Substitutions in a nanobody directed at CcmA

The site on the heme ABC exporter ATP-binding protein CcmA, from the Terrabacteria group, posed a problem of mixed chemistry. Its short helices and loops placed aromatic and aliphatic side chains beside several acids and an arginine, so a binder had to cover nonpolar surface while accommodating nearby charges. No binder was made or tested; all structures and binding effects were computed.

Target sequence: MHRLVLQGIGKRYGRLRALQGVEAQVESGEVLVVAGRNGSGKSTLLRIIAGLTRPSSGTVLLYENGRILPPEERRCRIGLVAVDVALYGELSAWENLAFLARVRGRPLSPMEAQQLLASVGLAGREDDLVSTYSSGMRQRLKYACALLHQPPVLLLDEPSANLDAAGAQMVERILAQQRERGLVVLATNDPREVAWGDRVIRLGEESL

Starting nanobody: EVQLVESGGGLVQAGGSLRLSCVASGITISGRTMAWYRQPPGNERDWVATIGRVATFYADSVKGRFTVSRDNAKNTLYLQMNSLEPEDTATYYCWDKKKNIWGQGTLVTVSS

Predicted starting complex, target first:
Amino acid sequence: MHRLVLQGIGKRYGRLRALQGVEAQVESGEVLVVAGRNGSGKSTLLRIIAGLTRPSSGTVLLYENGRILPPEERRCRIGLVAVDVALYGELSAWENLAFLARVRGRPLSPMEAQQLLASVGLAGREDDLVSTYSSGMRQRLKYACALLHQPPVLLLDEPSANLDAAGAQMVERILAQQRERGLVVLATNDPREVAWGDRVIRLGEESL
Amino acid sequence: EVQLVESGGGLVQAGGSLRLSCVASGITISGRTMAWYRQPPGNERDWVATIGRVATFYADSVKGRFTVSRDNAKNTLYLQMNSLEPEDTATYYCWDKKKNIWGQGTLVTVSS
């Protein structure tokens, strides 16, 4: 059972306040939507939760069965899908997965990799170099990479970016499956995706 | 017709080495994802090693002892097995991922 708590998260880049005083929590079975316009700090917040960027103020806490996880253990619990997540263009899709699995210390059989790639709509394309993938195919591979270790915390930045209607249906299936395994933090400005949230926070709006 | 035919199995003492071969016909193995699996007596088929387009990958139980390779001119996949242990006793199968085709297997027995 997992609970993610954001306590007063702030982030500054020089004089730019990317985030100010963000408060939220989300538990296993729930989806937290981070809504706002492009440039409102949505991606920055997800990167802070993922441990890829240090906050300027505030704290990210991840509870596992009531215990606060230290930062190194938090990284093992998180999968991230974002447009700027790097893939190895000189490797095939399944080689990208197999390499990440080795780095995580849990080698992946080719049948497991094939099943995961099929689940994200890349059946038949597993052996193509990622440098030849369209933006939509790269987005699908990022979902496979993020789910590889079955993370209890899934972070989705613009979940339907570069995806067609079939890809959007894939995202909905992944969300449903993730509710059974853990929690989701989802950044979007699409009202249909905002409606998926059990909890919603909005960034970039003035408090009056 | 696509066929994969394994050979090179046999009886070997613990600490010994064997090289398995898998000759393919009906496909060209260059650039394909292919793997070795093994089935210990009375057990399920376990993944051993994979050769991909660019890189190779190994199960933890064989890493550092086994090497998968291919010779494209001979259309043959190899598994070099070193420092063999009794736990390596199994029927070894060659597998082509794209066609989902298996060979008939070759038996390796490692005696203590």

Numbering runs sequentially along each chain rather than by an antibody scheme. Substitutions were all in the binder, each design being built on and compared with the parent, the best design so far.

1. K to L at position 97, in CDR3, was predicted to improve binding greatly. The lysine had formed salt bridges with target E126 and D127. Leucine gave these up, rested against target Q114 and E126, and hydrogen-bonded to Q114 through the backbone. Nonpolar packing apparently outweighed ion pairs, which must compete with water. This design became the parent.

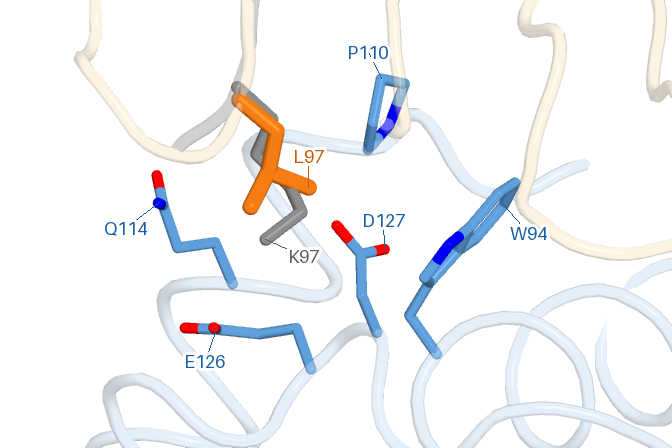
K to L at position 97 (old side chain gray, new orange), with target Q114, E126 and D127 in blue. These views use one predicted model apiece and draw its polar contacts as dashes; the discussion ignores those that don't recur across predictions.

2. W to R at position 95, in CDR3, was predicted to impair binding severely. The tryptophan had covered target P110 and M111, a nonpolar patch probably ill suited to a charge. The variant could not be placed reliably on the target, so its contacts were unknown.

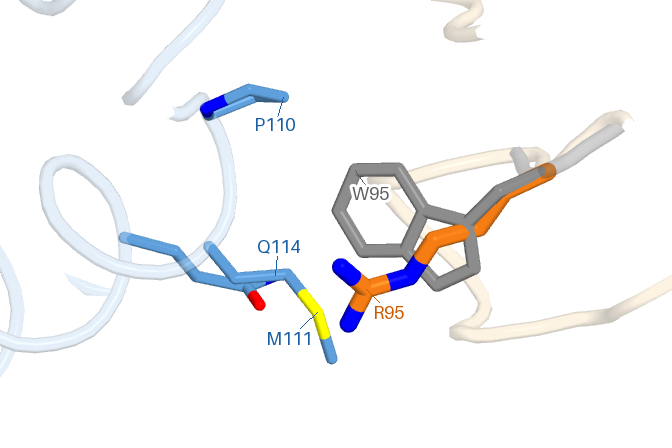
W to R at position 95, overlaid on the parent's pose, near target P110, M111 and Q114.

3. T to I at position 33 (CDR1), with F to Y at position 57 (CDR2), gave a large predicted impairment. Isoleucine still touched target W94 and D127 but lost the threonine's hydrogen bonds to both. Tyrosine kept contact with target W94, A98 and R102 but left E95. The lost hydrogen bonds were a plausible cause, although neither substitution was examined alone.

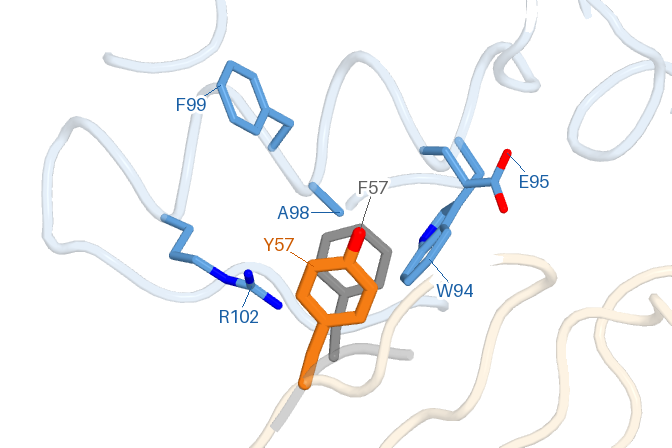
F to Y at position 57, with target W94, E95, A98 and R102.

4. Binding was predicted to improve with F to D at position 57 and Y to W at position 58, both in CDR2. Aspartate exchanged part of the phenylalanine's packing for a salt bridge to target R102. Residue 58, previously marginal, gained a backbone hydrogen bond to that arginine, and binder D60 also paired with it. This polar cluster plausibly explained the gain, and both substitutions were carried forward.

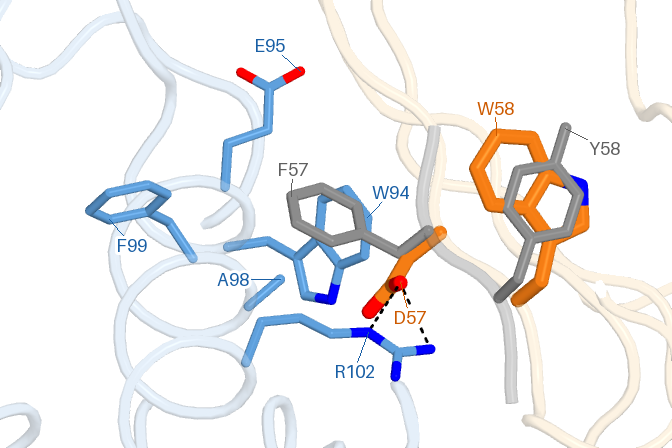
F to D at position 57 and Y to W at position 58, with target W94, A98 and R102.

5. D to L at position 57 was predicted to impair binding sharply. Leucine touched only target A98, and the bonds from binder residues 57, 58 and 60 to target R102 all disappeared. This single substitution suggested that the carboxylate organized the whole cluster.

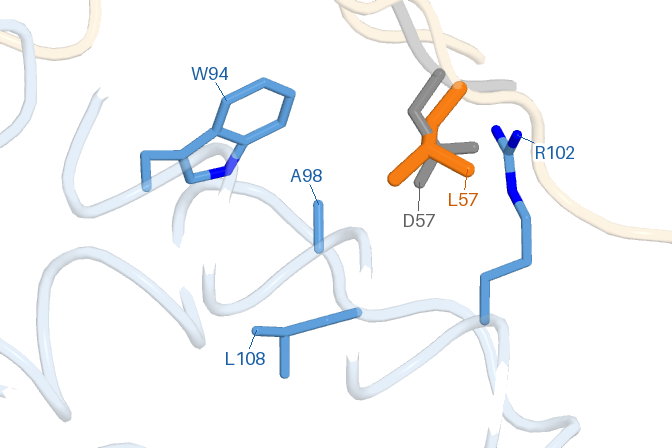
D to L at position 57, with target W94, A98 and R102.

6. V to R at position 54 and A to I at position 55, in CDR2, were together predicted to improve binding. Both positions kept their backbone hydrogen bonds to target E95. The longer arginine also reached target L91 and the backbone of E90, while isoleucine lay against E95 as alanine had. The added reach may have helped, but credit could not be divided. The pair entered the parent.

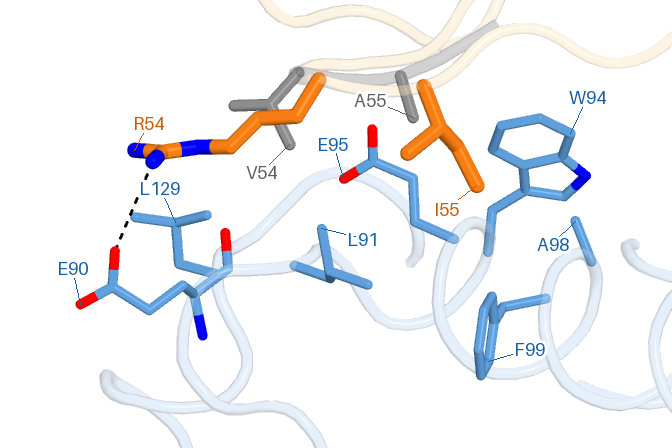
V to R at position 54 and A to I at position 55, with target E90, L91 and E95.

7. G to V at position 31 (CDR1) and K to R at position 98 (CDR3) left predicted binding essentially unchanged. Residue 31 only grazed target D127 in either form. Arginine stayed against target G124 without the lysine's hydrogen bond to its backbone, suggesting that this bond mattered little. The parent was retained.

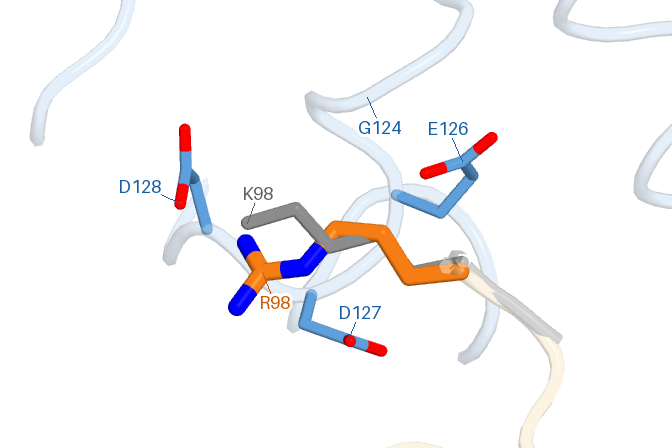
K to R at position 98, with target G124, E126 and D127.

8. G to Y at position 52, in CDR2, with R to N at position 54, was predicted to impair binding. Tyrosine met target W94, E95 and A98, where glycine had made almost no contact. Asparagine added a hydrogen bond to target E95 but lost the one to E90. Binder T50 also left target W94, so the new ring may have displaced existing packing.

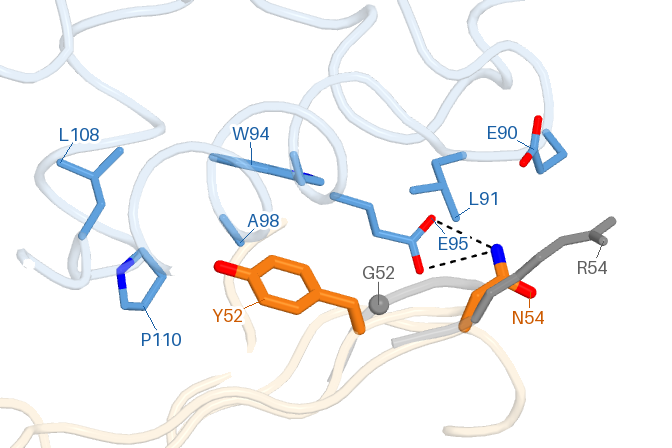
G to Y at position 52 and R to N at position 54, with target E90, W94 and E95.

9. For G to S at position 52 with R to V at position 54, the prediction was impaired binding. Serine gained a hydrogen bond to target E95, while valine lacked the arginine's bond to E90. Binder R53 picked up E90 but released target D127 and L129, and binder I55 lost its backbone bond to E95. The loop's rearrangement seemed to cost more than it returned.

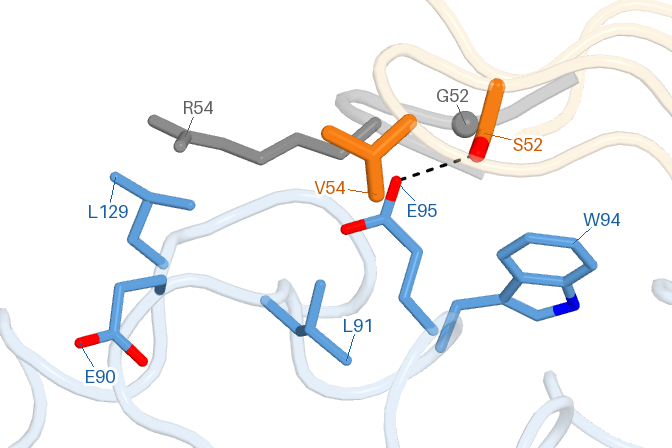
G to S at position 52 and R to V at position 54, with target E90, L91 and E95.

10. T to Y at position 50 and G to T at position 52, both in CDR2, were predicted to impair binding. Tyrosine contacted target W94 and P110, as threonine had, and residue 52 gained a hydrogen bond to target E95. However, binder R53 lost its hold on target E95, D127 and L129, perhaps because the extra bulk shifted the loop.

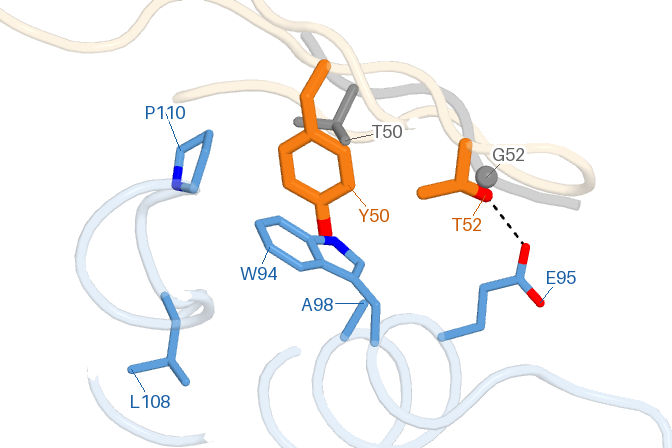
T to Y at position 50 and G to T at position 52, with target W94, E95 and P110.

11. A large predicted impairment followed T to D at position 33 with I to T at position 55. Threonine 55 added a hydrogen bond to target E95. Aspartate 33, however, lost both hydrogen bonds to target D127 and put one carboxylate beside another, a likely source of repulsion.

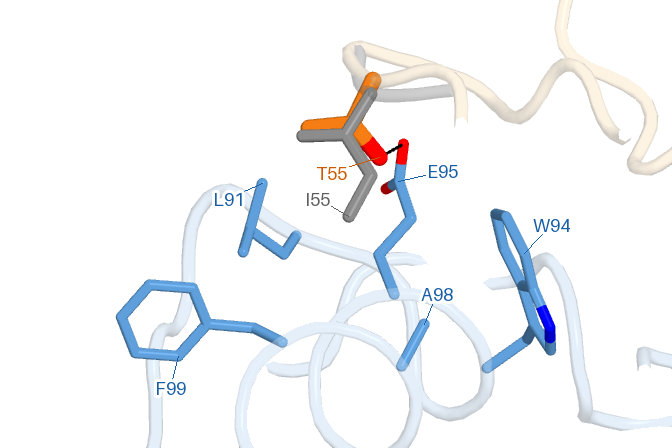
I to T at position 55, with target L91, W94 and E95.

12. T to L at position 50 and L to R at position 97 were predicted to impair binding strongly. Residue 50 kept its partners. Arginine restored salt bridges to target E126 and D127 but abandoned W94, P110 and Q114, which leucine 97 covered in this parent. As in design 1, packing appeared more valuable here than charge pairing, although position 50 may have contributed.

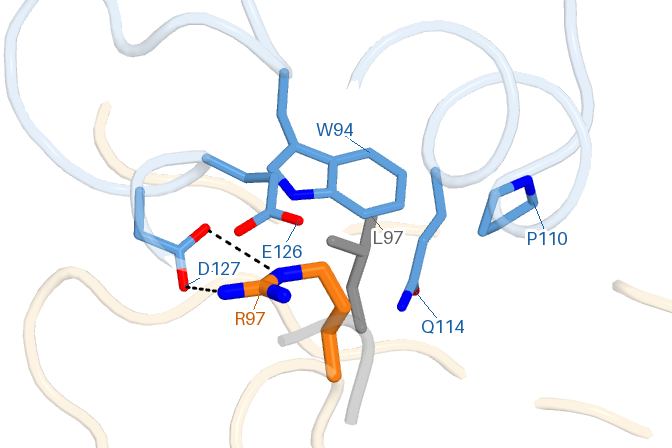
L to R at position 97, with target W94, P110, E126 and D127.

13. G to S at position 31 and R to L at position 53 (CDR2) had no appreciable predicted effect on binding. Residue 31 remained peripheral. Leucine kept the backbone hydrogen bond to target E95 but dropped the arginine's contacts with D127 and L129. Those contacts thus seemed dispensable, and their loss alone was unlikely to explain designs 9 and 10. The parent was kept.

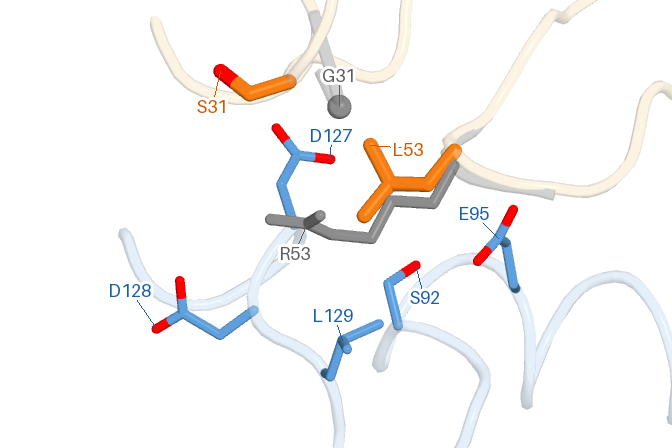
R to L at position 53 and G to S at position 31, with target E95, D127 and L129.

14. I to F at position 55, combined with L to R at position 97, was predicted to impair binding markedly. Phenylalanine spread onto target W94, A98 and F99, while binder R54 lost target E90 and L91. Arginine 97 again traded target W94 and P110 for salt bridges. Either change could have been responsible.

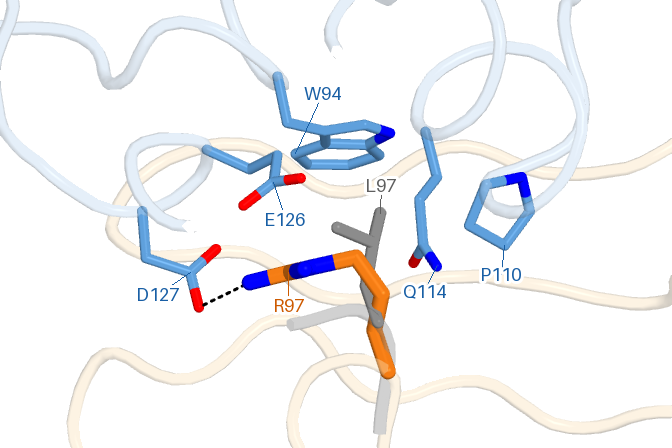
L to R at position 97, with target Q114, E126, D127 and P110.

15. With T to M at position 33 and T to L at position 50, binding was predicted to be greatly impaired. Methionine reached target P110 but kept only the backbone hydrogen bond to D127. Leucine 50 retained target W94 and P110, whereas binder L97 lost P110. The larger side chains may have crowded this patch.

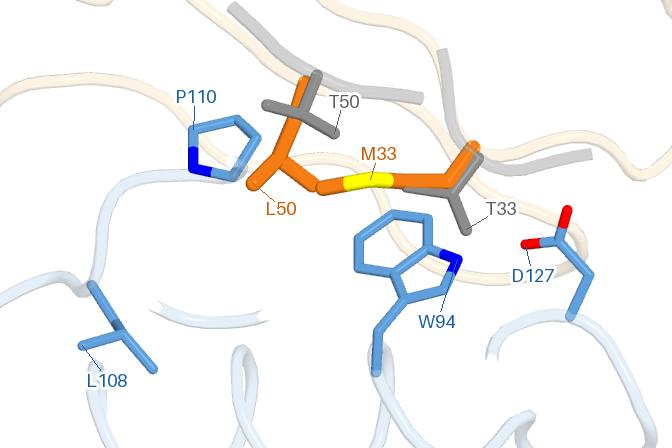
T to M at position 33 and T to L at position 50, with target W94, P110 and D127.

16. T to K at position 50 was predicted to impair binding severely. Threonine had sat against target W94 and P110, and no dependable arrangement of the complex emerged with lysine. A long, charged side chain presumably fitted poorly against these two rings.

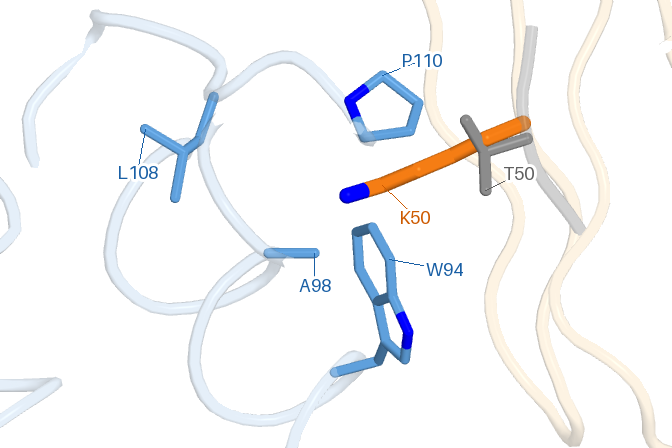
T to K at position 50, with target W94, A98, L108 and P110.

17. G to L at position 52 and L to M at position 97 were predicted to impair binding. Leucine 52 added contact with target W94 and E95, but methionine lost P110, and binder T50 left both W94 and P110. New packing again appeared to come at the expense of existing contacts.

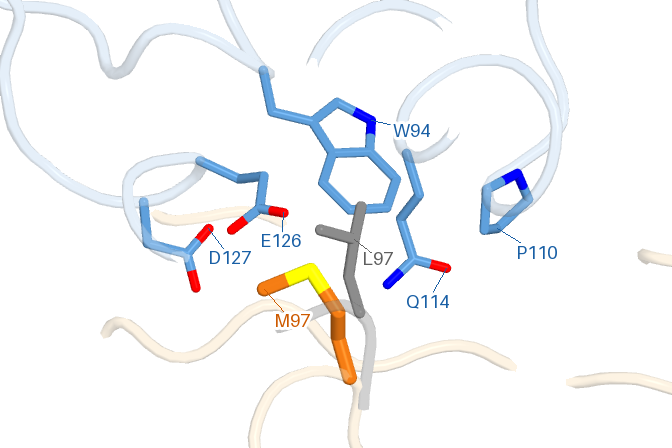
L to M at position 97, with target W94, P110, Q114 and E126.

Design 6 was the best overall, with a confidently modelled interface and much better predicted binding than the start. It carried R54, I55, D57, W58 and L97.

Final sequence: EVQLVESGGGLVQAGGSLRLSCVASGITISGRTMAWYRQPPGNERDWVATIGRRITDWADSVKGRFTVSRDNAKNTLYLQMNSLEPEDTATYYCWDLKKNIWGQGTLVTVSS

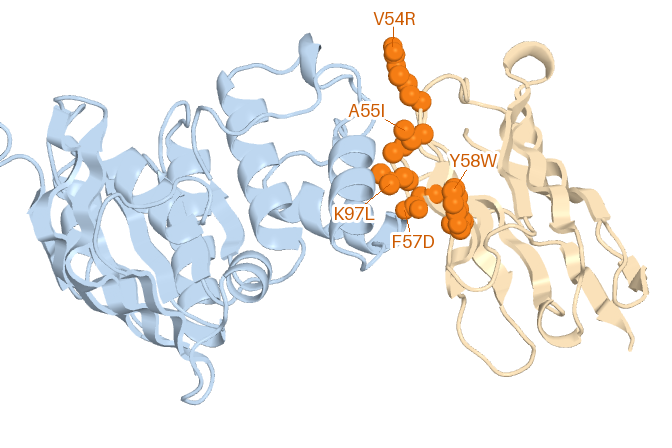
The final complex, with the target pale blue, the binder pale orange and side chains differing from the start as orange spheres.

The predictions favored uncharged cover for the target's W94, P110 and M111 patch: leucine at binder position 97, tryptophan at 95 and a compact threonine at 50, supported by framework Y37, W47 and W102. They also favored specific polar contacts, with binder T33 hydrogen-bonding to target D127, D57 and D60 pairing with target R102, and the backbone of binder residues 53 to 55 engaging target E95. Binder R54, I55 and W58 were favored only as members of paired substitutions, while positions 31, 53 and 98 tolerated the changes tried.

The predictions argued against positive charge at binder positions 50, 95 and 97, even where salt bridges formed, and against a nonpolar replacement for D57. Every design that replaced T33, T50 or G52 fared worse, although positions 33 and 52 were never changed alone.